Fitting a nanobody to a nuclear transport factor 2 family protein

How do you grip a surface where greasy side chains, charges and backbone groups lie side by side? Nonpolar patches need close cover, while any polar group buried along the way needs a partner to replace its water. That is the problem posed by a stretch of strands and a neighboring helix on our target, a nuclear transport factor 2 family protein from Cyanophyceae.

Target sequence: MKSAEVVAITQPESEIERQEERRYQAMLDNDLVTLERLLGEELRYIHSNALIDSKASYIASLKAGAVQYQQIVRENVLTKVYSETAVVTGRILMTAIVRGEVRYIDNVFVNVWAKQKQGWQLIHYQPTPISR

Starting nanobody: EVQLVESGGGTVQPGGSLRLSCEVSGTTSPNRVDGWDRQAPGKQRELVATINSKGNTVYADSVKGRFAISRDKDKNTVYLEMNNLKPEDTAVYYCDVRIINPSKFSPPRSWGQGTQVTVSS

Predicted structure:
Amino acid sequence: MKSAEVVAITQPESEIERQEERRYQAMLDNDLVTLERLLGEELRYIHSNALIDSKASYIASLKAGAVQYQQIVRENVLTKVYSETAVVTGRILMTAIVRGEVRYIDNVFVNVWAKQKQGWQLIHYQPTPISR
Amino acid sequence: EVQLVESGGGTVQPGGSLRLSCEVSGTTSPNRVDGWDRQAPGKQRELVATINSKGNTVYADSVKGRFAISRDKDKNTVYLEMNNLKPEDTAVYYCDVRIINPSKFSPPRSWGQGTQVTVSS
Repeated sequence: MKSAEVVAITQPESEIERQEERRYQAMLDNDLVTLERLLGEELRYIHSNALIDSKASYIASLKAGAVQYQQIVRENVLTKVYSETAVVTGRILMTAIVRGEVRYIDNVFVNVWAKQKQGWQLIHYQPTPISR
Repeated sequence: EVQLVESGGGTVQPGGSLRLSCEVSGTTSPNRVDGWDRQAPGKQRELVATINSKGNTVYADSVKGRFAISRDKDKNTVYLEMNNLKPEDTAVYYCDVRIINPSKFSPPRSWGQGTQVTVSS
């Protein structure tokens, strides 16, 4: 008998981390199709200046080119899954073009994901700007 | 650390074309945004175009459809193709490399000395 195969059990945190990477890659590529799948219909996307986008208004701003992400770097990322809810915290640094102006973003953040029929979707993003 | 050498400026008639080049050295970062800014006399410096490490481009509205930014990774060189030039494109053009440094907050800035583009009617 051969025991050459080990079936790895995928941890729920690893699935959330993959979805996070897909979302950030879609932001960089302006891949609205992927974002439509990854963003929940009840999304509250809070910006550093406390303005709030819905899923619809966030995607519309990307489609119009009002926000164009150029670089995204994360560190100190921690993922916790509680049944059908996941909380991701960390530091995020971004370069974005916002209405023709370069913006440099350095925040700590929280993302909340909810498990939906079609998979995990982001329902909340909230930053706290790092003051310097 | 990062060194930028700009070239390709000059004087052209309206409707003409120029190609700017920027040779980049002194960086090993694969995750960067290269770009071109310009400054006309008496005006603030403005963004013209950017290209990120994945090839995604952003253009100022005033140059869309006329300018094209590109990068040759083998030569570590950034180009700006400028077509259908207009007198309002007259400016000093600056090459620029932006790298996020997670170890400290140090936003990138223009590194080049600039190259003059003059569109004379």

None of these binders has been made or assayed; structures and outcomes alike are computed. Numbering runs sequentially along each chain, without an antibody scheme. Replaced residues belong to the binder, and the residues they touch belong to the target. Each variant is built on, and compared with, the best design so far, called the template.

1. Problem: In CDR2, N56 hydrogen-bonds to the backbone of target L28, and V58 rests against Q68 and I97. Is N56R/V58Y predicted to be better, worse or tied? Solution: Worse. The nanobody docks differently, with R56 against target N30 and Q68, and Y58 against G65, A66 and R99. This template may not accommodate the larger pair in its original pose.

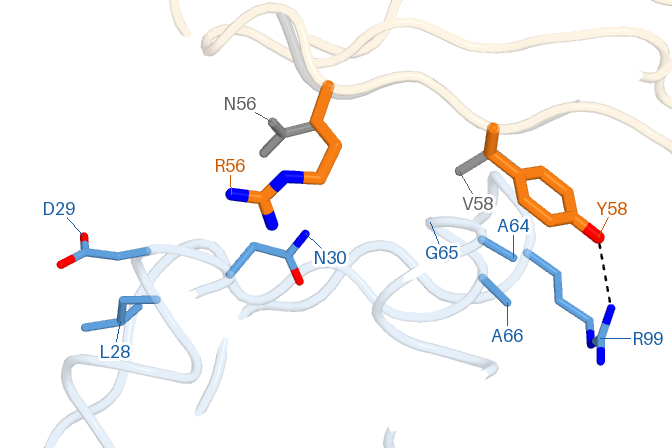
N56R/V58Y near target L28, N30, A66 and R99, with the old binder laid onto the new pose, old side chains gray, new ones orange and target residues blue. Here and below, any dashes link polar atoms that lie close in one sampled model; some don't hold up in repeat predictions, and the text doesn't count them.

2. Problem: Binder R32 grazes target Q71, N52 hydrogen-bonds to the Q70 backbone, P102 makes a backbone hydrogen bond to R91, and P108 leans on Y104. Suppose we claim that R32H/N52S/P102E/P108D improves predicted binding. Do you agree? Solution: Disagree; it fares far worse, and no reliable pose emerges. Serine may be too short to reach Q70, but we cannot single out one replacement.

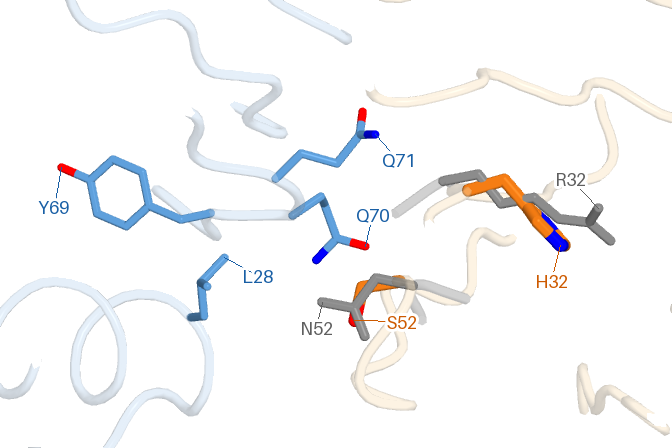
N52S and R32H near target Q70 and Q71, laid onto the earlier pose.

3. Problem: In CDR3, I100 nestles among target Q71, V73, L93 and M94, while F105 meets Y104, D106 and R132. Binder R32 and P102 sit as before. Is predicted binding lost with R32Q/I100L/P102F/F105W? Solution: Yes, it declines sharply, leaving the placement uncertain. The new CDR3 side chains are all hydrophobic, so shape may matter as much as greasiness.

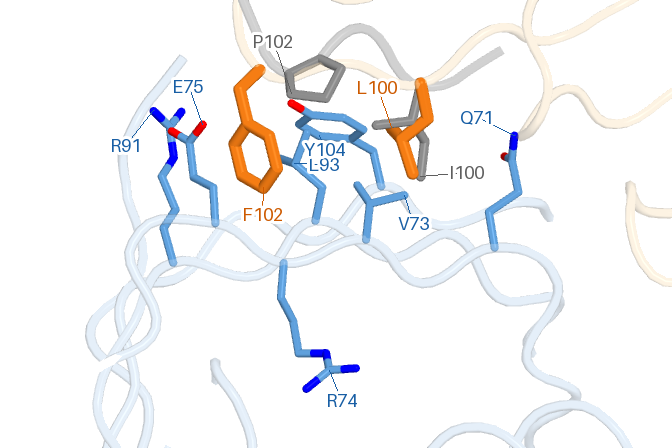
I100L and P102F near target V73, R91 and L93.

4. Problem: Binder S106 has no lasting contact, and P107 touches target Y104. Should we worry that S106R/P107F will wreck binding? Solution: No, it is predicted to enhance it, and this becomes the template. F107 spreads across target L93, T95, Y104, I105 and D106. R106 forms a salt bridge with target D106, despite the like charges of R91 and R132 nearby, and binder N31 gains contact with V73. Both aromatic cover and charge pairing could contribute.

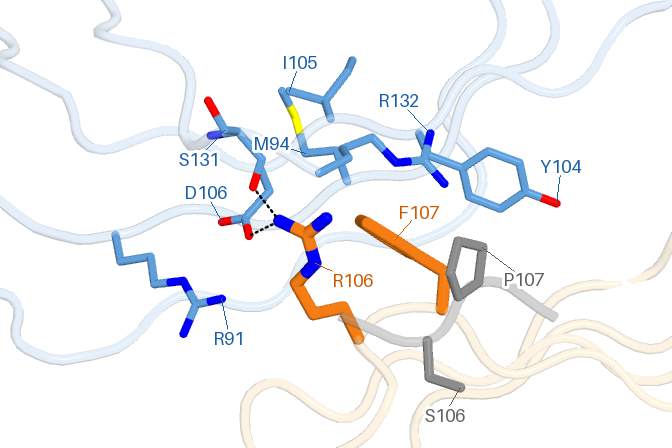
S106R/P107F near target R91, Y104, D106 and R132.

5. Problem: Binder P102 now rests on target L93. Would you tag P102R as better, worse or tied? Solution: Far worse in the prediction, with no dependable pose. With the loop lying this close to the target, arginine may trade a snug contact for repulsion from target R91.

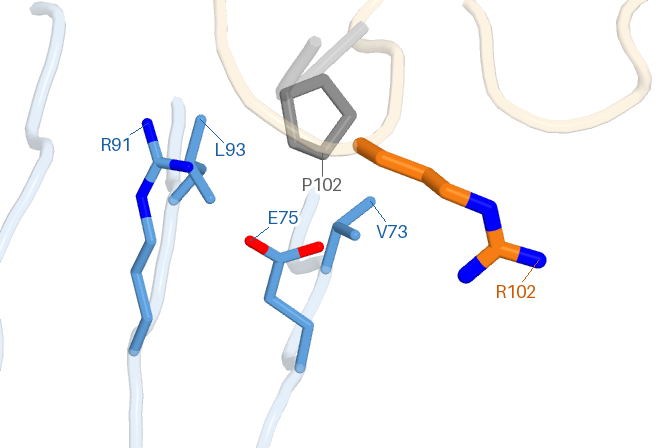
P102R near target R91 and L93, laid onto the earlier pose.

6. Problem: Binder F107 covers the target strands around L93 and Y104. The claim is that F107I binds better. Agree or disagree? Solution: Disagree; predicted binding is much worse, and the docking is unresolved. Isoleucine is nonpolar too, but its branched shape probably cannot reproduce the broad contact of a flat ring.

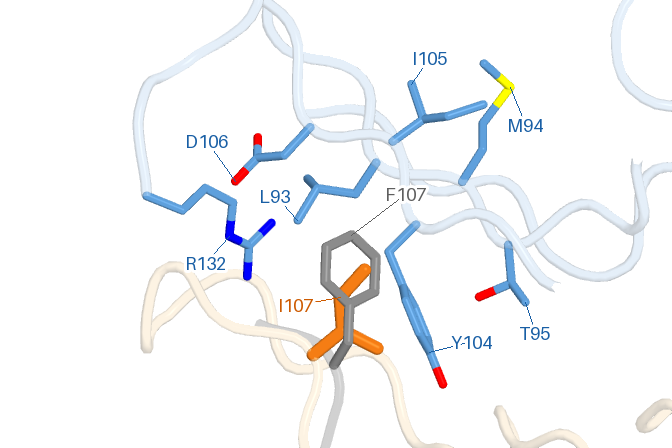
F107I near target L93, T95, Y104 and I105.

7. Problem: In CDR3, R98 makes a backbone hydrogen bond to target Q71 and lies against V102. Is binding lost with R98Y? Solution: Yes, the predicted loss is large, and no convincing complex forms. A stiff ring may not fit where a long, flexible cation does.

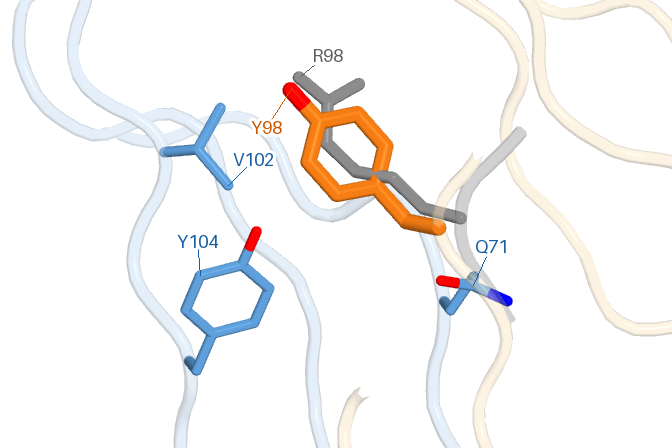
R98Y near target Q71, V102 and Y104.

8. Problem: Binder V33 touches target Q70 and Q71, N56 hydrogen-bonds to L28 and D29, I100 sits by V73 and L93, and R106 pairs with D106. Is V33Q/N56T/I100L/R106E cause for concern? Solution: Yes, binding is predicted to worsen greatly, with no trustworthy pose. Glutamate could repel target D106, though the other replacements may also disturb the fit.

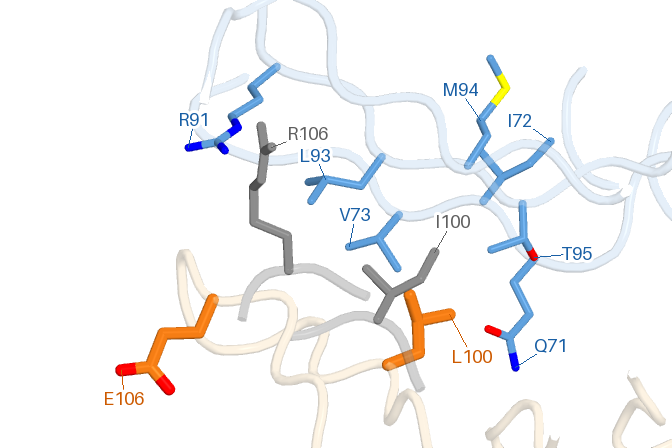
I100L and R106E near target V73, R91 and L93.

9. Problem: Binder V33 and R98 both meet target Q71, F107 covers the patch around Y104, and R109 just brushes Y104. Better, worse or tied for V33G/R98K/F107R/R109S? Solution: Much worse, by prediction, and the binder finds no settled position. Removing both the valine side chain and the aromatic ring plausibly strips away nonpolar contact.

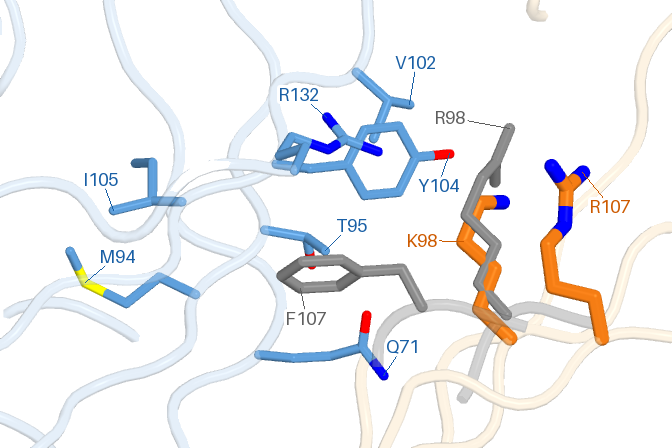
F107R and R98K near target Q71, T95 and Y104, laid onto the earlier pose.

10. Problem: Binder D34 has no stable contact, K54 skims target Q25, N56 bonds to L28 and D29, and V58 meets Q68 and I97. Would you agree that D34L/K54R/N56K/V58N is a better binder? Solution: You should not; it is predicted to be far worse, with an uncertain pose. Losing the hydrogen bonds at 56 or the nonpolar contact at 58 could be responsible.

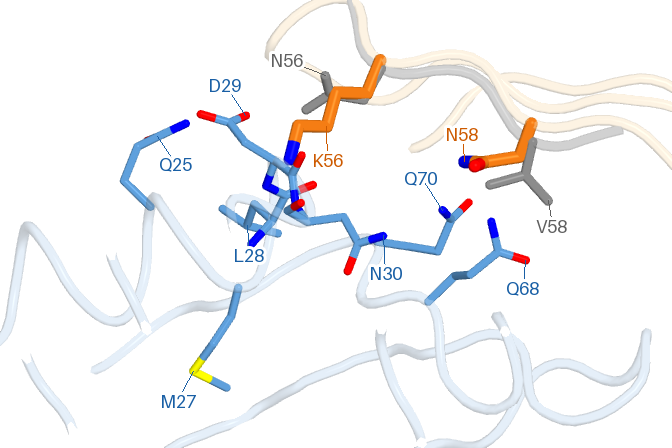
V58N and N56K near target L28, D29 and Q68, laid onto the earlier pose.

11. Problem: Binder K54 is still at the fringe of target Q25, and R98 contacts Q71 and V102. Does K54D/R98H cost binding? Solution: Yes, predicted binding falls steeply, and no pose is secure. Aspartate may clash in charge with target D29, while histidine lacks arginine's reach.

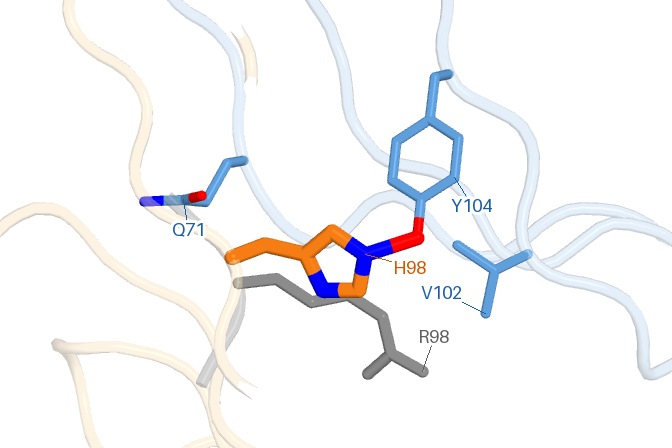
R98H near target Q71, V102 and Y104.

12. Problem: Take binder K54 alone, with its faint contact to target Q25. Might K54R spoil binding? Solution: No, the prediction improves, and we carry this variant forward as the template. R54 lies against target L28 and forms a salt bridge with D29. The charge is unchanged, so arginine's extra reach and broader tip probably explain the gain. The loss in variant 10 therefore likely came from its other replacements.

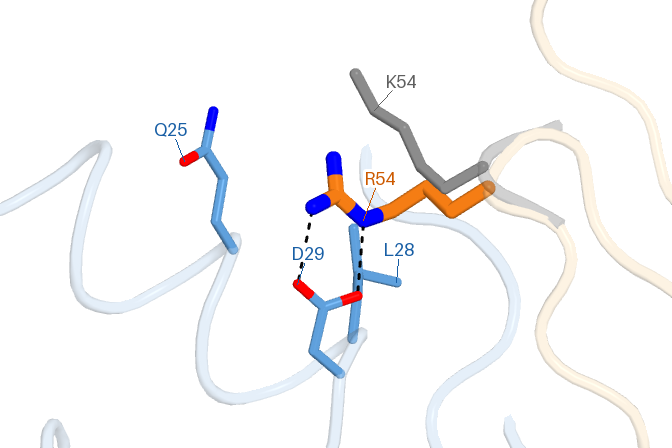
K54R near target Q25, L28 and D29.

13. Problem: Binder N56 bonds to target L28 and D29, V58 touches Q68 and I97, P108 has no persistent contact, and R109 grazes Y104. Which tag suits N56R/V58Y/P108E/R109E: better, worse or tied? Solution: Better in the prediction, so it becomes the template. R56 keeps the hydrogen bond to the L28 backbone and meets target N30 and Q68, Y58 rests on I97, and E109 hydrogen-bonds to Y104. E108 finds no partner. Elsewhere in the binder, T57 gains a backbone hydrogen bond to Q68 and F105 reaches V73 and R74, while I100 leaves M94 and P102 lets go of R91 and L93. The CDR2 pair that hurt in variant 1 is present here, so its effect seems to depend on the surrounding sequence.

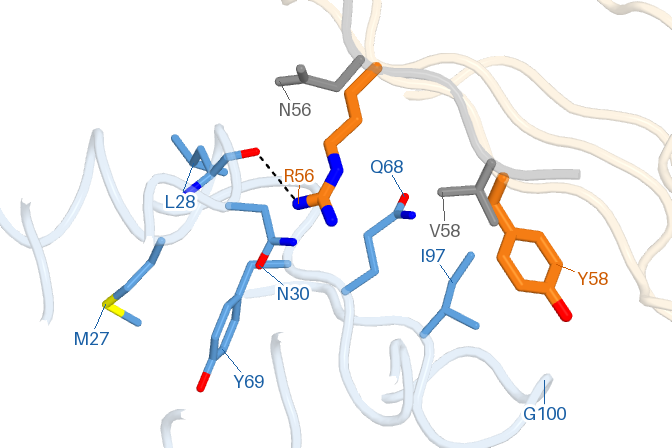
N56R and V58Y near target L28, N30, Q68 and I97.

14. Problem: In CDR1, N31 makes a backbone hydrogen bond to target Q71 and touches V73. Binder R54 and R56 hold L28 and its neighbors, while R106 now only brushes L93. Do you accept the claim that N31F/R54F/R56P/R106K binds better? Solution: Reject it; predicted binding is worse. F31 and P56 merely graze target Q71 and L28, F54 has no lasting contact, and K106 stays marginal. Binder F105 picks up I92, which apparently cannot offset the lost salt bridge and hydrogen bonds.

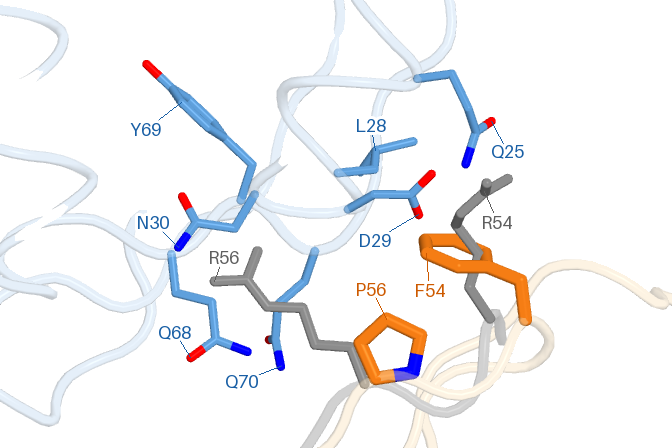
R56P and R54F near target L28, D29 and N30.

15. Problem: Neither binder P30 nor P102 has a steady contact in this template. Is binding lost with P30T/P102R? Solution: No, predicted binding is about the same, and we keep the template. Neither new side chain engages the target, although binder N31 adds a hydrogen bond to Q71 and F105 touches I92. Both positions seem to lie outside the working interface.

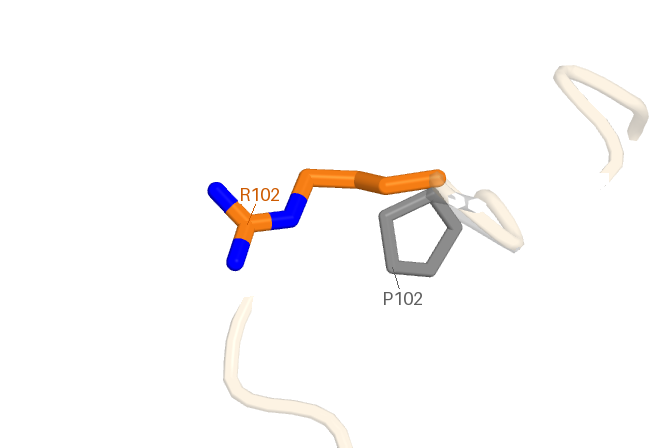
P102R, with no target residue close enough to be drawn.

16. Problem: Binder P102 remains free of the target. Should P102R on its own worry us? Solution: No, it leaves predicted binding roughly unchanged, and the template stays. R102 touches target V73, and F105 again meets I92. Compare variant 5: the same replacement is tolerated now, probably because this part of the loop has moved off R91 and L93.

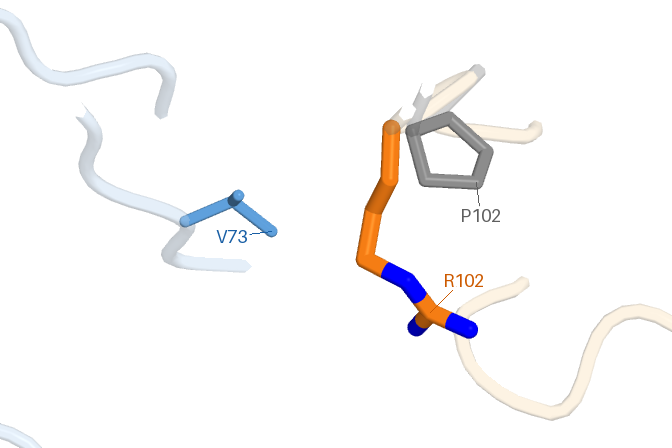
P102R near target V73.

17. Problem: Binder R54 pairs with target D29, and R56 bonds to L28. F105 covers V73, R74, E75, R91 and L93, and F107 covers L93, M94, T95, Y104 and I105. Better, worse or tied for R54E/R56M/F105N/F107S? Solution: The prediction is far worse, without a credible pose. Reversing the charge beside D29 while removing both rings probably weakens both ends of the interface.

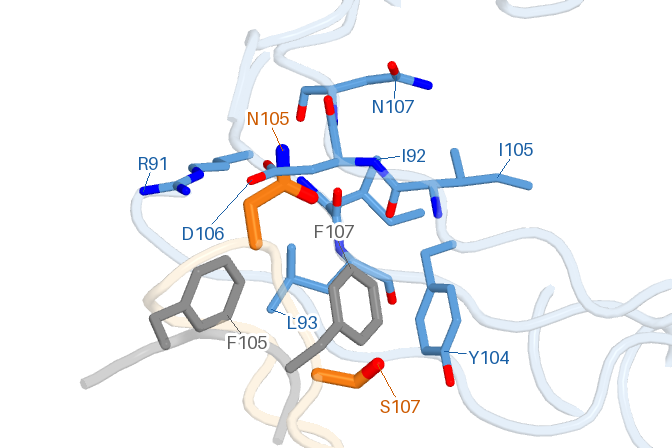
F107S and F105N near target R91, L93 and Y104, laid onto the earlier pose.

18. Problem: Binder F107 occupies that same patch, and E108 has no regular partner. The claim is that F107R/E108T outperforms the template. Agree or disagree? Solution: Disagree; it is predicted to bind worse. R107 hydrogen-bonds to the backbones of target M94 and I105 and touches Y104, while T108 stays free. Binder R54 gains a bond to Q25 and F105 reaches I92, but N52 loses its bond to the Q70 backbone. The new polar contacts probably do not repay the lost aromatic cover.

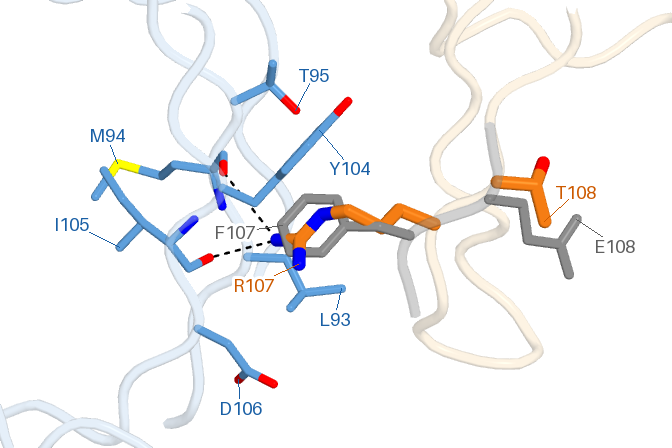
F107R/E108T near target M94, Y104 and I105.

The best design overall is variant 13, which carries K54R/N56R/V58Y/S106R/P107F/P108E/R109E. It is predicted to bind far better than the starting nanobody, through a confidently modelled interface.

Final nanobody: EVQLVESGGGTVQPGGSLRLSCEVSGTTSPNRVDGWDRQAPGKQRELVATINSRGRTYYADSVKGRFAISRDKDKNTVYLEMNNLKPEDTAVYYCDVRIINPSKFRFEESWGQGTQVTVSS

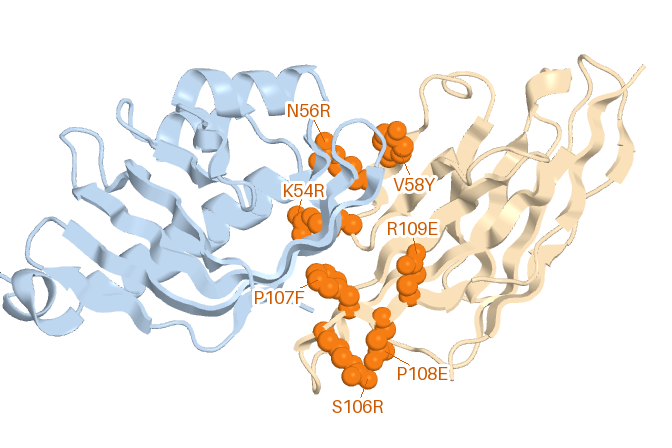
The final complex, with the target pale blue, the binder pale orange and side chains that differ from the start as orange spheres.

So what does this target want? The predictions favor nonpolar cover of its strands from CDR3: phenylalanine at binder 107 over L93 to T95 and Y104, with F105 and I100 around V73 and L93. Binder L47 and Y58 cover target I97. At the helix end, they favor arginine at binder 54 to pair with D29, and a hydrogen-bond donor at 56 for the L28 backbone.

Between these regions, target Q70 and Q71 are held by hydrogen bonds from binder N31, T50, N52 and R98, with V33 alongside. Arginine at 98 is worth keeping, since every variant that replaces it fares far worse. Binder E109 offers a further hydrogen bond to target Y104, although its contribution is never isolated.

The predictions argue against giving up the ring at binder 107 and, less directly, against an acid at 54. Binder positions 30 and 102 look tolerant in the final design, but be wary of arginine at 102 when the loop lies against target R91 and L93.